The target, an FeS cluster biogenesis domain-containing protein from Hornefia (possibly just one domain of it): MRKTDITLTENAREKIRELEIQGLYPRLILTKSGCCSYTFDIYPDKLRGSDELTDVEDVHFIVTPQVREFAPTLRVDYGRRGILKNFIVKAK

The starting design, a 94-residue minibinder: GPLPALRRVIEPGPDGRLRERPYVDKNAFVAWVLAHVSDPEVRRRILRHAEALSAEEVAEVYRYFEANPGRLPRYSGSARPPPPAVQAFLDALR

Folding the sequences together gives this model.
């Protein structure tokens, strides 16, 4: 299985630690953008039956194998995006 | 205006096949709520509350608004109170 390379900013790491205290993990998702392109996003979520946790330093992500295969390198930050603070995901 | 449309997440099903499922775009939903709120104190309270919502909680609140059409649903004091996440959101909106 290909290893997803995730780089975290300090803001992202701190937010994920906060989420883990609440029993939540950043779920890495693939969304459609327009008719023909895909983007990555993250939202906090509870662990579900078919989920797999991926270790990133001292925190954990929910990442499916299909997402892993499609985008092996990601940079994750946390900050204001629009009207709310959110995770900010950029693929290489 | 109408409740914003759900976005689509692409994820594997139990059989490993990719499927699409709807999910709530929190930014779009909160922007829709704020379009109906003029009081600056209420707007600040909603923004702070929404920042802390999980995906599950956002979905519960969205479903409540979807099921209770109108400008801004509110707690009615009925015999069956809304779920805790919905009640907390309505309290922040008041």
């Amino acid at each position: 299985m290909r290893k997803t390379d995730i780089t975290l900013t300090e803001n992202a790491r701190e937010k994920i630690r906060e989420l883990e205290i609440q029993g939540l993990y950043p779920r890495l998702i693939l969304t459609k953008s327009g008719c023909c392109s895909y983007t990555f996003d993250i939202y906090p979520d509870k662990l579900r039956g078919s989920d797999e946790l991926t270790d990133v330093e001292d925190v954990h992500f929910i990442v499916t194998p299909q997402v892993r295969e499609f985008a092996p390198t990601l940079r994750v930050d946390y900050g204001r995006r629009g009207i709310l603070k959110n995770f900010i995901v950029k693929a290489k | 205006g109408p409740l914003p449309a759900l976005r689509r997440v692409i994820e594997p099903g139990p059989d490993g096949r990719l499927r699409e499922r709807p999910y709530v775009d929190k930014n779009a939903f909160v922007a829709w709520v704020l379009a109906h709120v003029s009081d600056p104190e209420v707007r600040r309270r909603i923004l702070r509350h929404a920042e802390a919502l999980s995906a599950e909680e956002v979905a519960e609140v969205y479903r409540y608004f979807e099921a209770n059409p109108g400008r801004l649903p509110r707690y009615s004091g009925s015999a069956r109170p809304p779920p805790p996440a919905v009640q907390a959101f309505l309290d922040a909106l008041r």

The site is built mostly from strands. The binder's first strand pairs with the target backbone at Leu30, its second lies across target Ile29, Thr31 and Tyr43, and its first helix meets target Leu84. All structures and binding effects here are inferred by computation, not observed in experiments. Each mutant is compared with the parent sequence, meaning the best design so far.

E56A, in the binder's third helix, leaves predicted binding about the same. Neither glutamate nor alanine holds a steady contact with the target, so there seems little to lose. Glu56 stays.

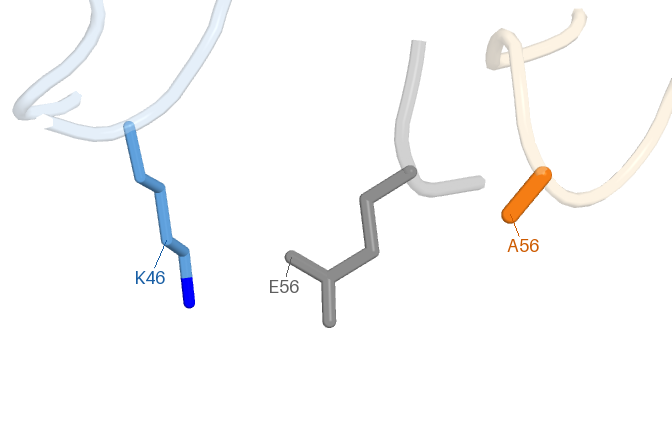
E56A near target Lys46, with the old side chain in gray, the new one in orange and the target in blue. Here and below, any dashes link polar atoms that lie close in one sampled model; a bond that most other predictions lack is treated as absent in the text.

L18P, in the second strand, comes out ahead in the prediction and joins the parent sequence. Leucine rests against target Gln66, whereas proline only grazes it, and binder Tyr23 loses contact with target Tyr43. These contacts don't explain the gain, though proline may help by restricting the backbone.

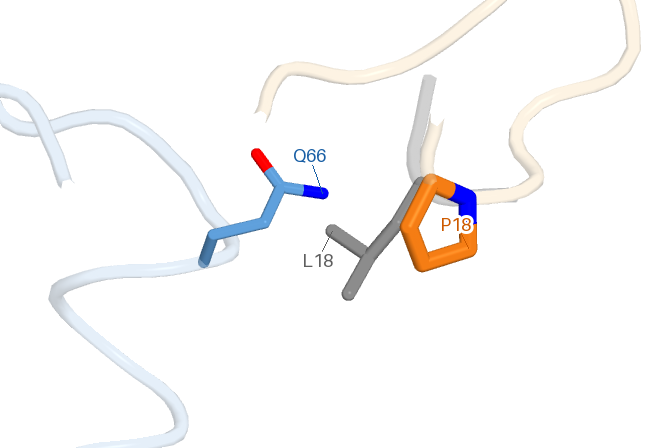
L18P beside target Gln66.

R8E, in the first strand, makes no real difference to the prediction and is set aside. Both residues form a backbone hydrogen bond with target Lys32, which needs no particular side chain. Elsewhere, binder Glu56 gains a salt bridge to target Arg48 while binder Arg7 loses its bridge to target Asp41.

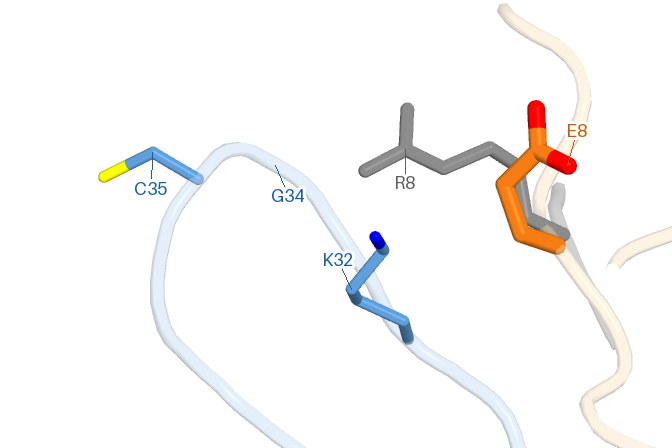
R8E with target Lys32, Gly34 and Cys35.

With L47A, in the second helix, predicted binding holds level, and the parent sequence stands. Leucine's contact with target Ile83 gives way to a faint touch on target Leu84. Binder Glu51 also settles against that leucine, perhaps compensating.

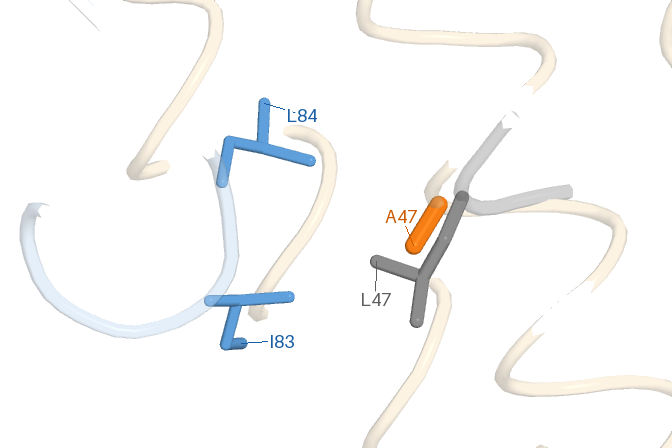
L47A with target Ile83 and Leu84.

The R7Q mutant is about as likely to bind, by the model, and is not kept. On the first strand, arginine hydrogen-bonds to target Thr31 and Thr39 and pairs with target Asp41; the shorter, neutral glutamine bonds to target Ser33 instead. Arginine's polar network appears replaceable.

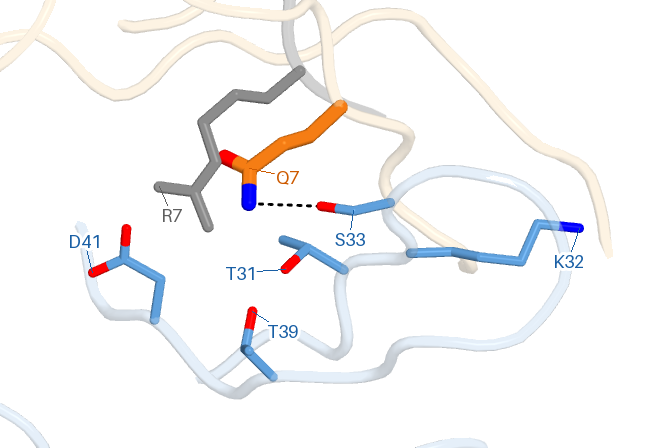
R7Q among target Thr31, Lys32, Ser33, Thr39 and Asp41.

P18S/N27L ties with the parent sequence in the prediction, and neither change is carried forward. Binder Ser18 adds a hydrogen bond to target Gln66. In the first helix, Leu27 trades asparagine's hydrogen bonds to the backbone of target Arg81 and Ile83 for packing against those residues and Leu84. The separate effects are unknown.

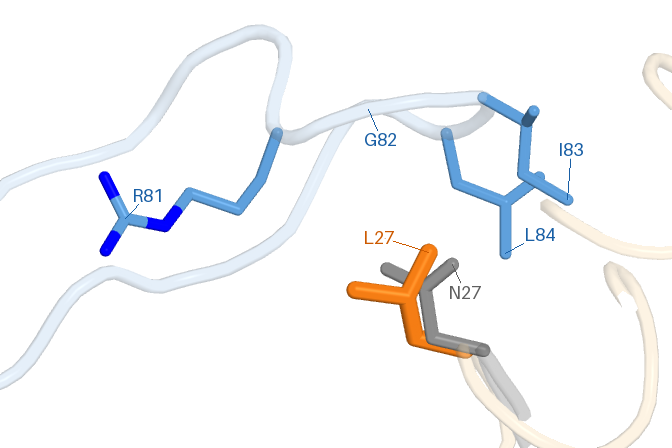
N27L with target Arg81, Gly82, Ile83 and Leu84.

E11R, in the first strand, comes out behind in the prediction. Glutamate only brushes target Gln66, while arginine hydrogen-bonds to target Tyr43. Meanwhile, binder Ile10 loses both its backbone bond and its packing with target Leu30, suggesting that the new contact comes at the expense of strand pairing.

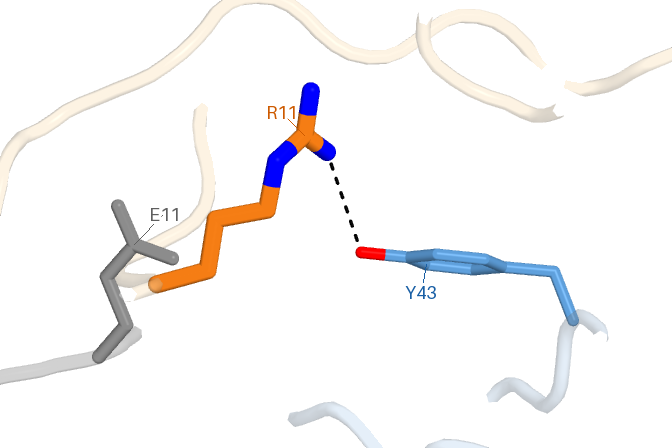
E11R and target Tyr43, with the old binder laid onto the new pose.

E11S also weakens predicted binding, so Glu11 remains. Serine skims target Gln66 just as glutamate does, and the contacts offer no explanation. Both replacements remove a negative charge, which may matter against a target rich in lysine and arginine.

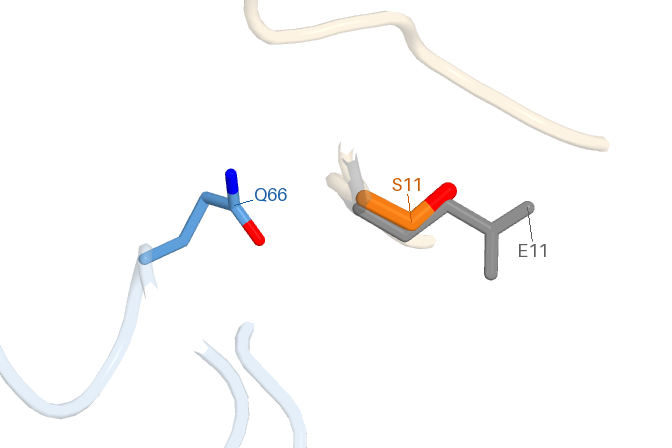
E11S beside target Gln66.

With A55R, in the third helix, predicted binding is far stronger, and the mutant becomes the parent sequence. Alanine already touches target Tyr43, but arginine both lies against it and hydrogen-bonds to it. A long side chain with a polar tip plausibly suits tyrosine's ring and hydroxyl. The surroundings may contribute too: binder Tyr23 gains contact with target Asp41 and Tyr43, and binder Glu56 forms a salt bridge with target Arg48.

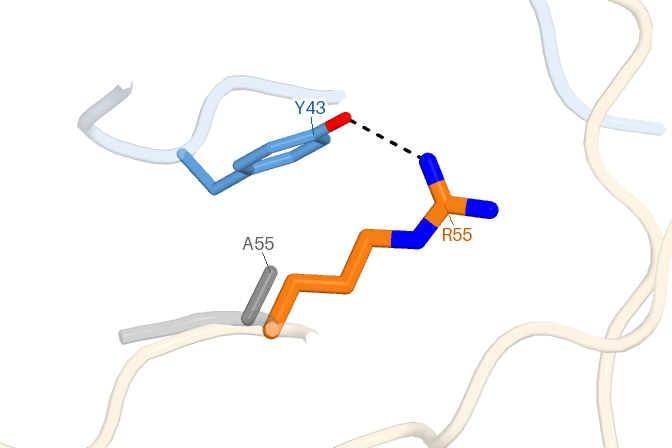
A55R beside target Tyr43.

R8E/L47A comes out ahead in the prediction, and both changes are kept. Binder Glu8 retains the backbone bond to target Lys32 and now also leans against that residue, whose charge it complements. Binder Ala47 still reaches target Ile83. Elsewhere, binder Ile10 adds contact with target Gln66, and binder Asn27 exchanges its hydrogen bond to target Arg81 for packing there and a bond to target Asn86. Each change was neutral alone in an earlier parent sequence, so their value seems to depend on each other or on binder Arg55.

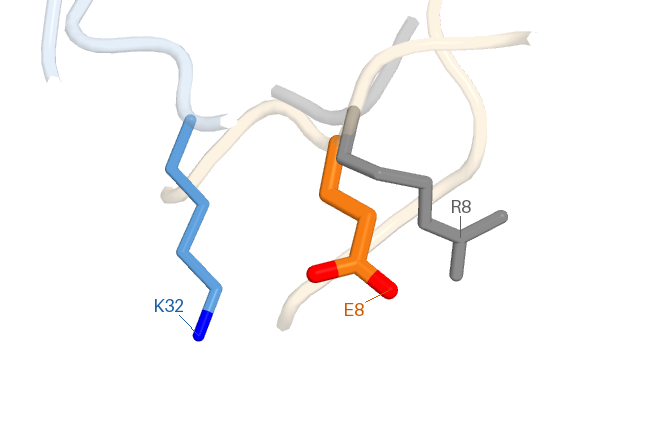
R8E beside target Lys32.

I10V makes the design far less likely to bind, by the model. Valine keeps the first strand's backbone bond to target Leu30 and touches the same target residues: Leu30, Lys32, Tyr38 and Gln66. Being one carbon smaller, it may fill that space less snugly. Contacts also slip elsewhere, including binder Glu8's packing with target Lys32 and binder Glu51's hydrogen bond to target Tyr78. Ile10 stays.

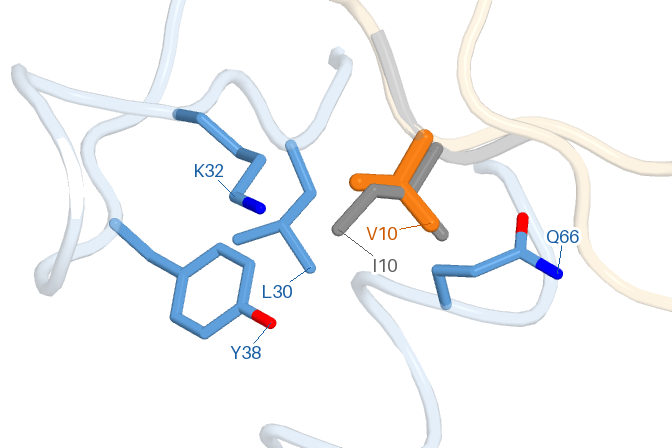
I10V among target Leu30, Lys32, Tyr38 and Gln66.

L34Q, in the first helix, falls far behind in the prediction and is dropped. Glutamine still meets target Ile83, but its polar amide is probably a poor partner for that hydrophobic side chain, and it may unsettle the binder's own helix packing. Binder Ala47 loses its contact with the same isoleucine.

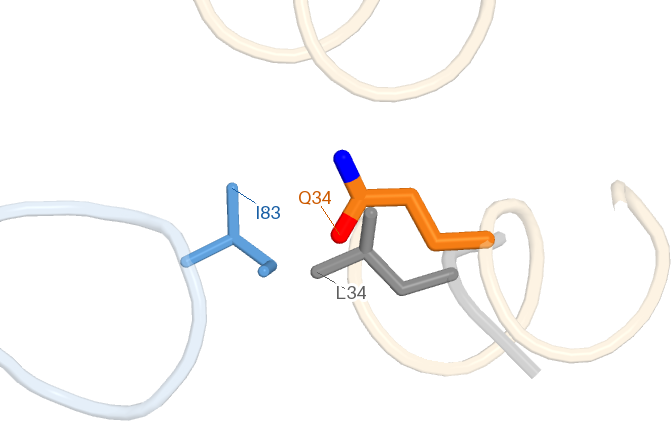
L34Q beside target Ile83.

For K26R, also in the first helix, predicted binding is weaker, so lysine is retained. Both residues are positive and both rest on target Leu84. The cost may lie farther away, where binder Glu51 loses its bond to target Tyr78 and binder Glu56 its salt bridge to target Arg48.

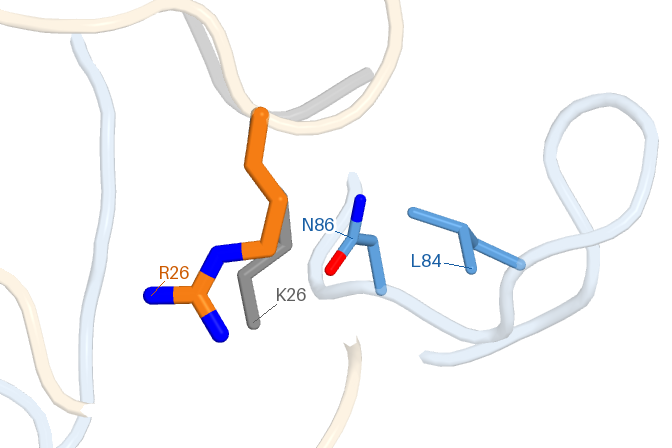
K26R with target Leu84 and Asn86.

A47L restores the original leucine and comes out behind in the prediction. Either residue contacts target Ile83, but with leucine, packing is lost between binder Glu8 and target Lys32, and between binder Asn27 and target Arg81. This reversal shows that Ala47, which stays, contributes in the current parent sequence, perhaps by letting the binder sit closer.

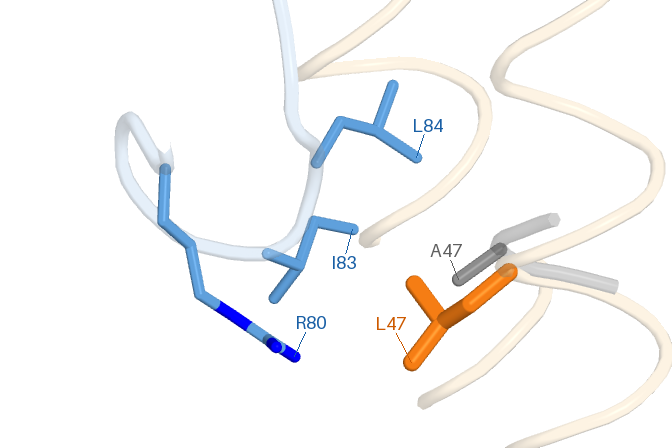
A47L with target Arg80, Ile83 and Leu84.

A50K, in the second helix, gives weaker predicted binding and is not adopted. Alanine hardly reaches target Leu84, whereas lysine lies along it and hydrogen-bonds to the backbone of target Lys85. However, binder Lys26, Asn27 and Glu51 lose their packing with target Leu84, Arg81 and Lys85, respectively. The larger residue may crowd out its neighbors.

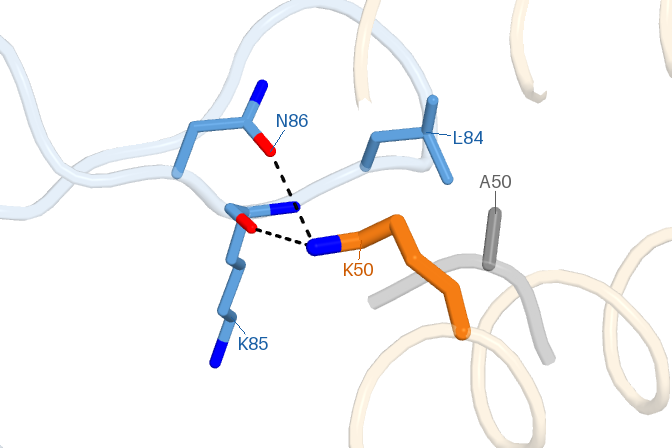
A50K with target Leu84, Lys85 and Asn86.

The P12H mutant is much less likely to bind, by the model, and is discarded. Proline, in the first strand, nestles against target Pro65 and Gln66. Histidine keeps the former contact and turns the latter into a hydrogen bond, which apparently cannot make up for proline's compact shape and rigid backbone.

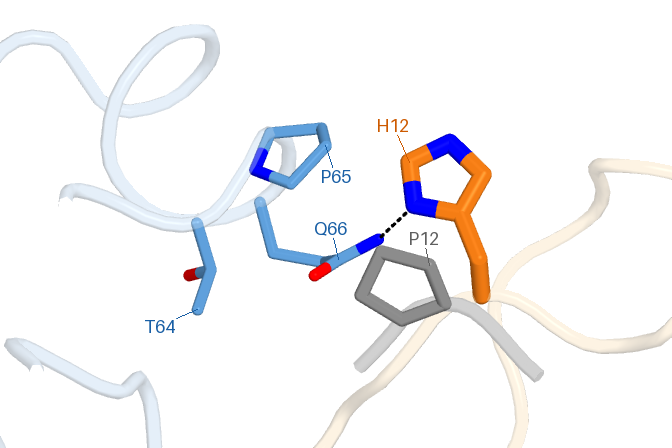
P12H with target Thr64, Pro65 and Gln66.

E8K trails the parent sequence in the prediction, so Glu8 stays. The backbone bond to target Lys32 survives, but the packing against it disappears, as might be expected when two positive side chains are neighbors. Binder Glu51 also loses its bond to target Tyr78.

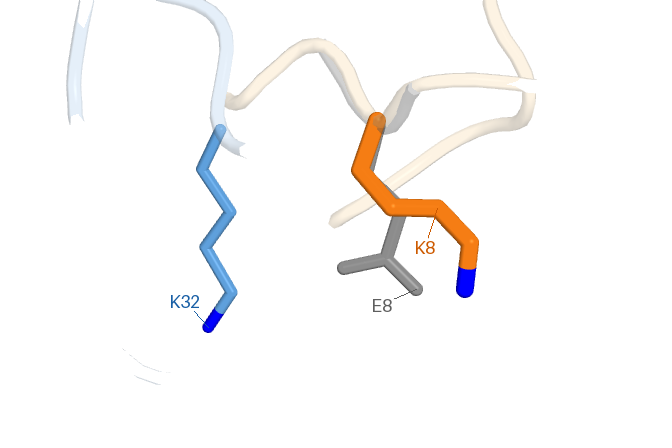
E8K beside target Lys32.

The best design overall carries R8E/L18P/L47A/A55R, and its predicted binding is far stronger than the starting design's, with a confidently modelled interface.

Its sequence: GPLPALREVIEPGPDGRPRERPYVDKNAFVAWVLAHVSDPEVRRRIARHAEALSREEVAEVYRYFEANPGRLPRYSGSARPPPPAVQAFLDALR

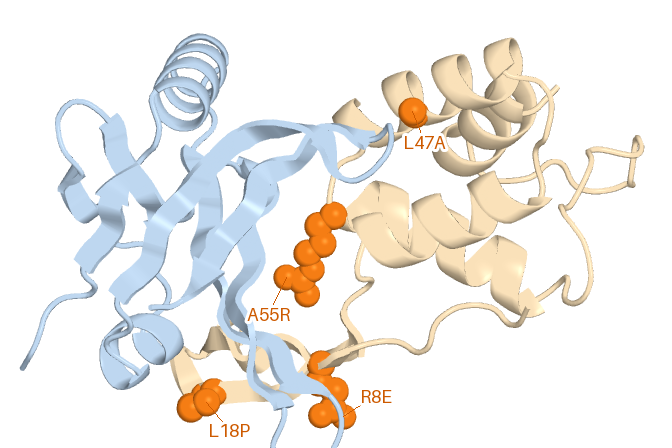
The final complex, with the target in pale blue, the binder in pale orange and the side chains changed by R8E/L18P/L47A/A55R as orange spheres.

Against this target, the predictions favor a binder strand that pairs with the backbone of target Leu30 and Lys32. On that strand, they prefer the fuller hydrophobic shape of Ile10 and the compact ring of Pro12. Glutamate does better than lysine at binder position 8, and better than arginine or serine at 11, while position 7 accepts arginine or glutamine. In the second strand, proline is preferred to leucine at 18 despite making little contact.

From the helices, the predictions favor a long hydrogen-bonding side chain, binder Arg55, against target Tyr43, supported by binder Tyr23. Around target Ile83 and Leu84, they favor a binder with hydrophobic Leu34, lysine at 26 and, in the final setting, small residues at 47 and 50. The changes to avoid are shrinking binder Ile10, making Leu34 polar, swapping Pro12 for histidine, and adding a hydrogen bond at the cost of existing packing or strand pairing.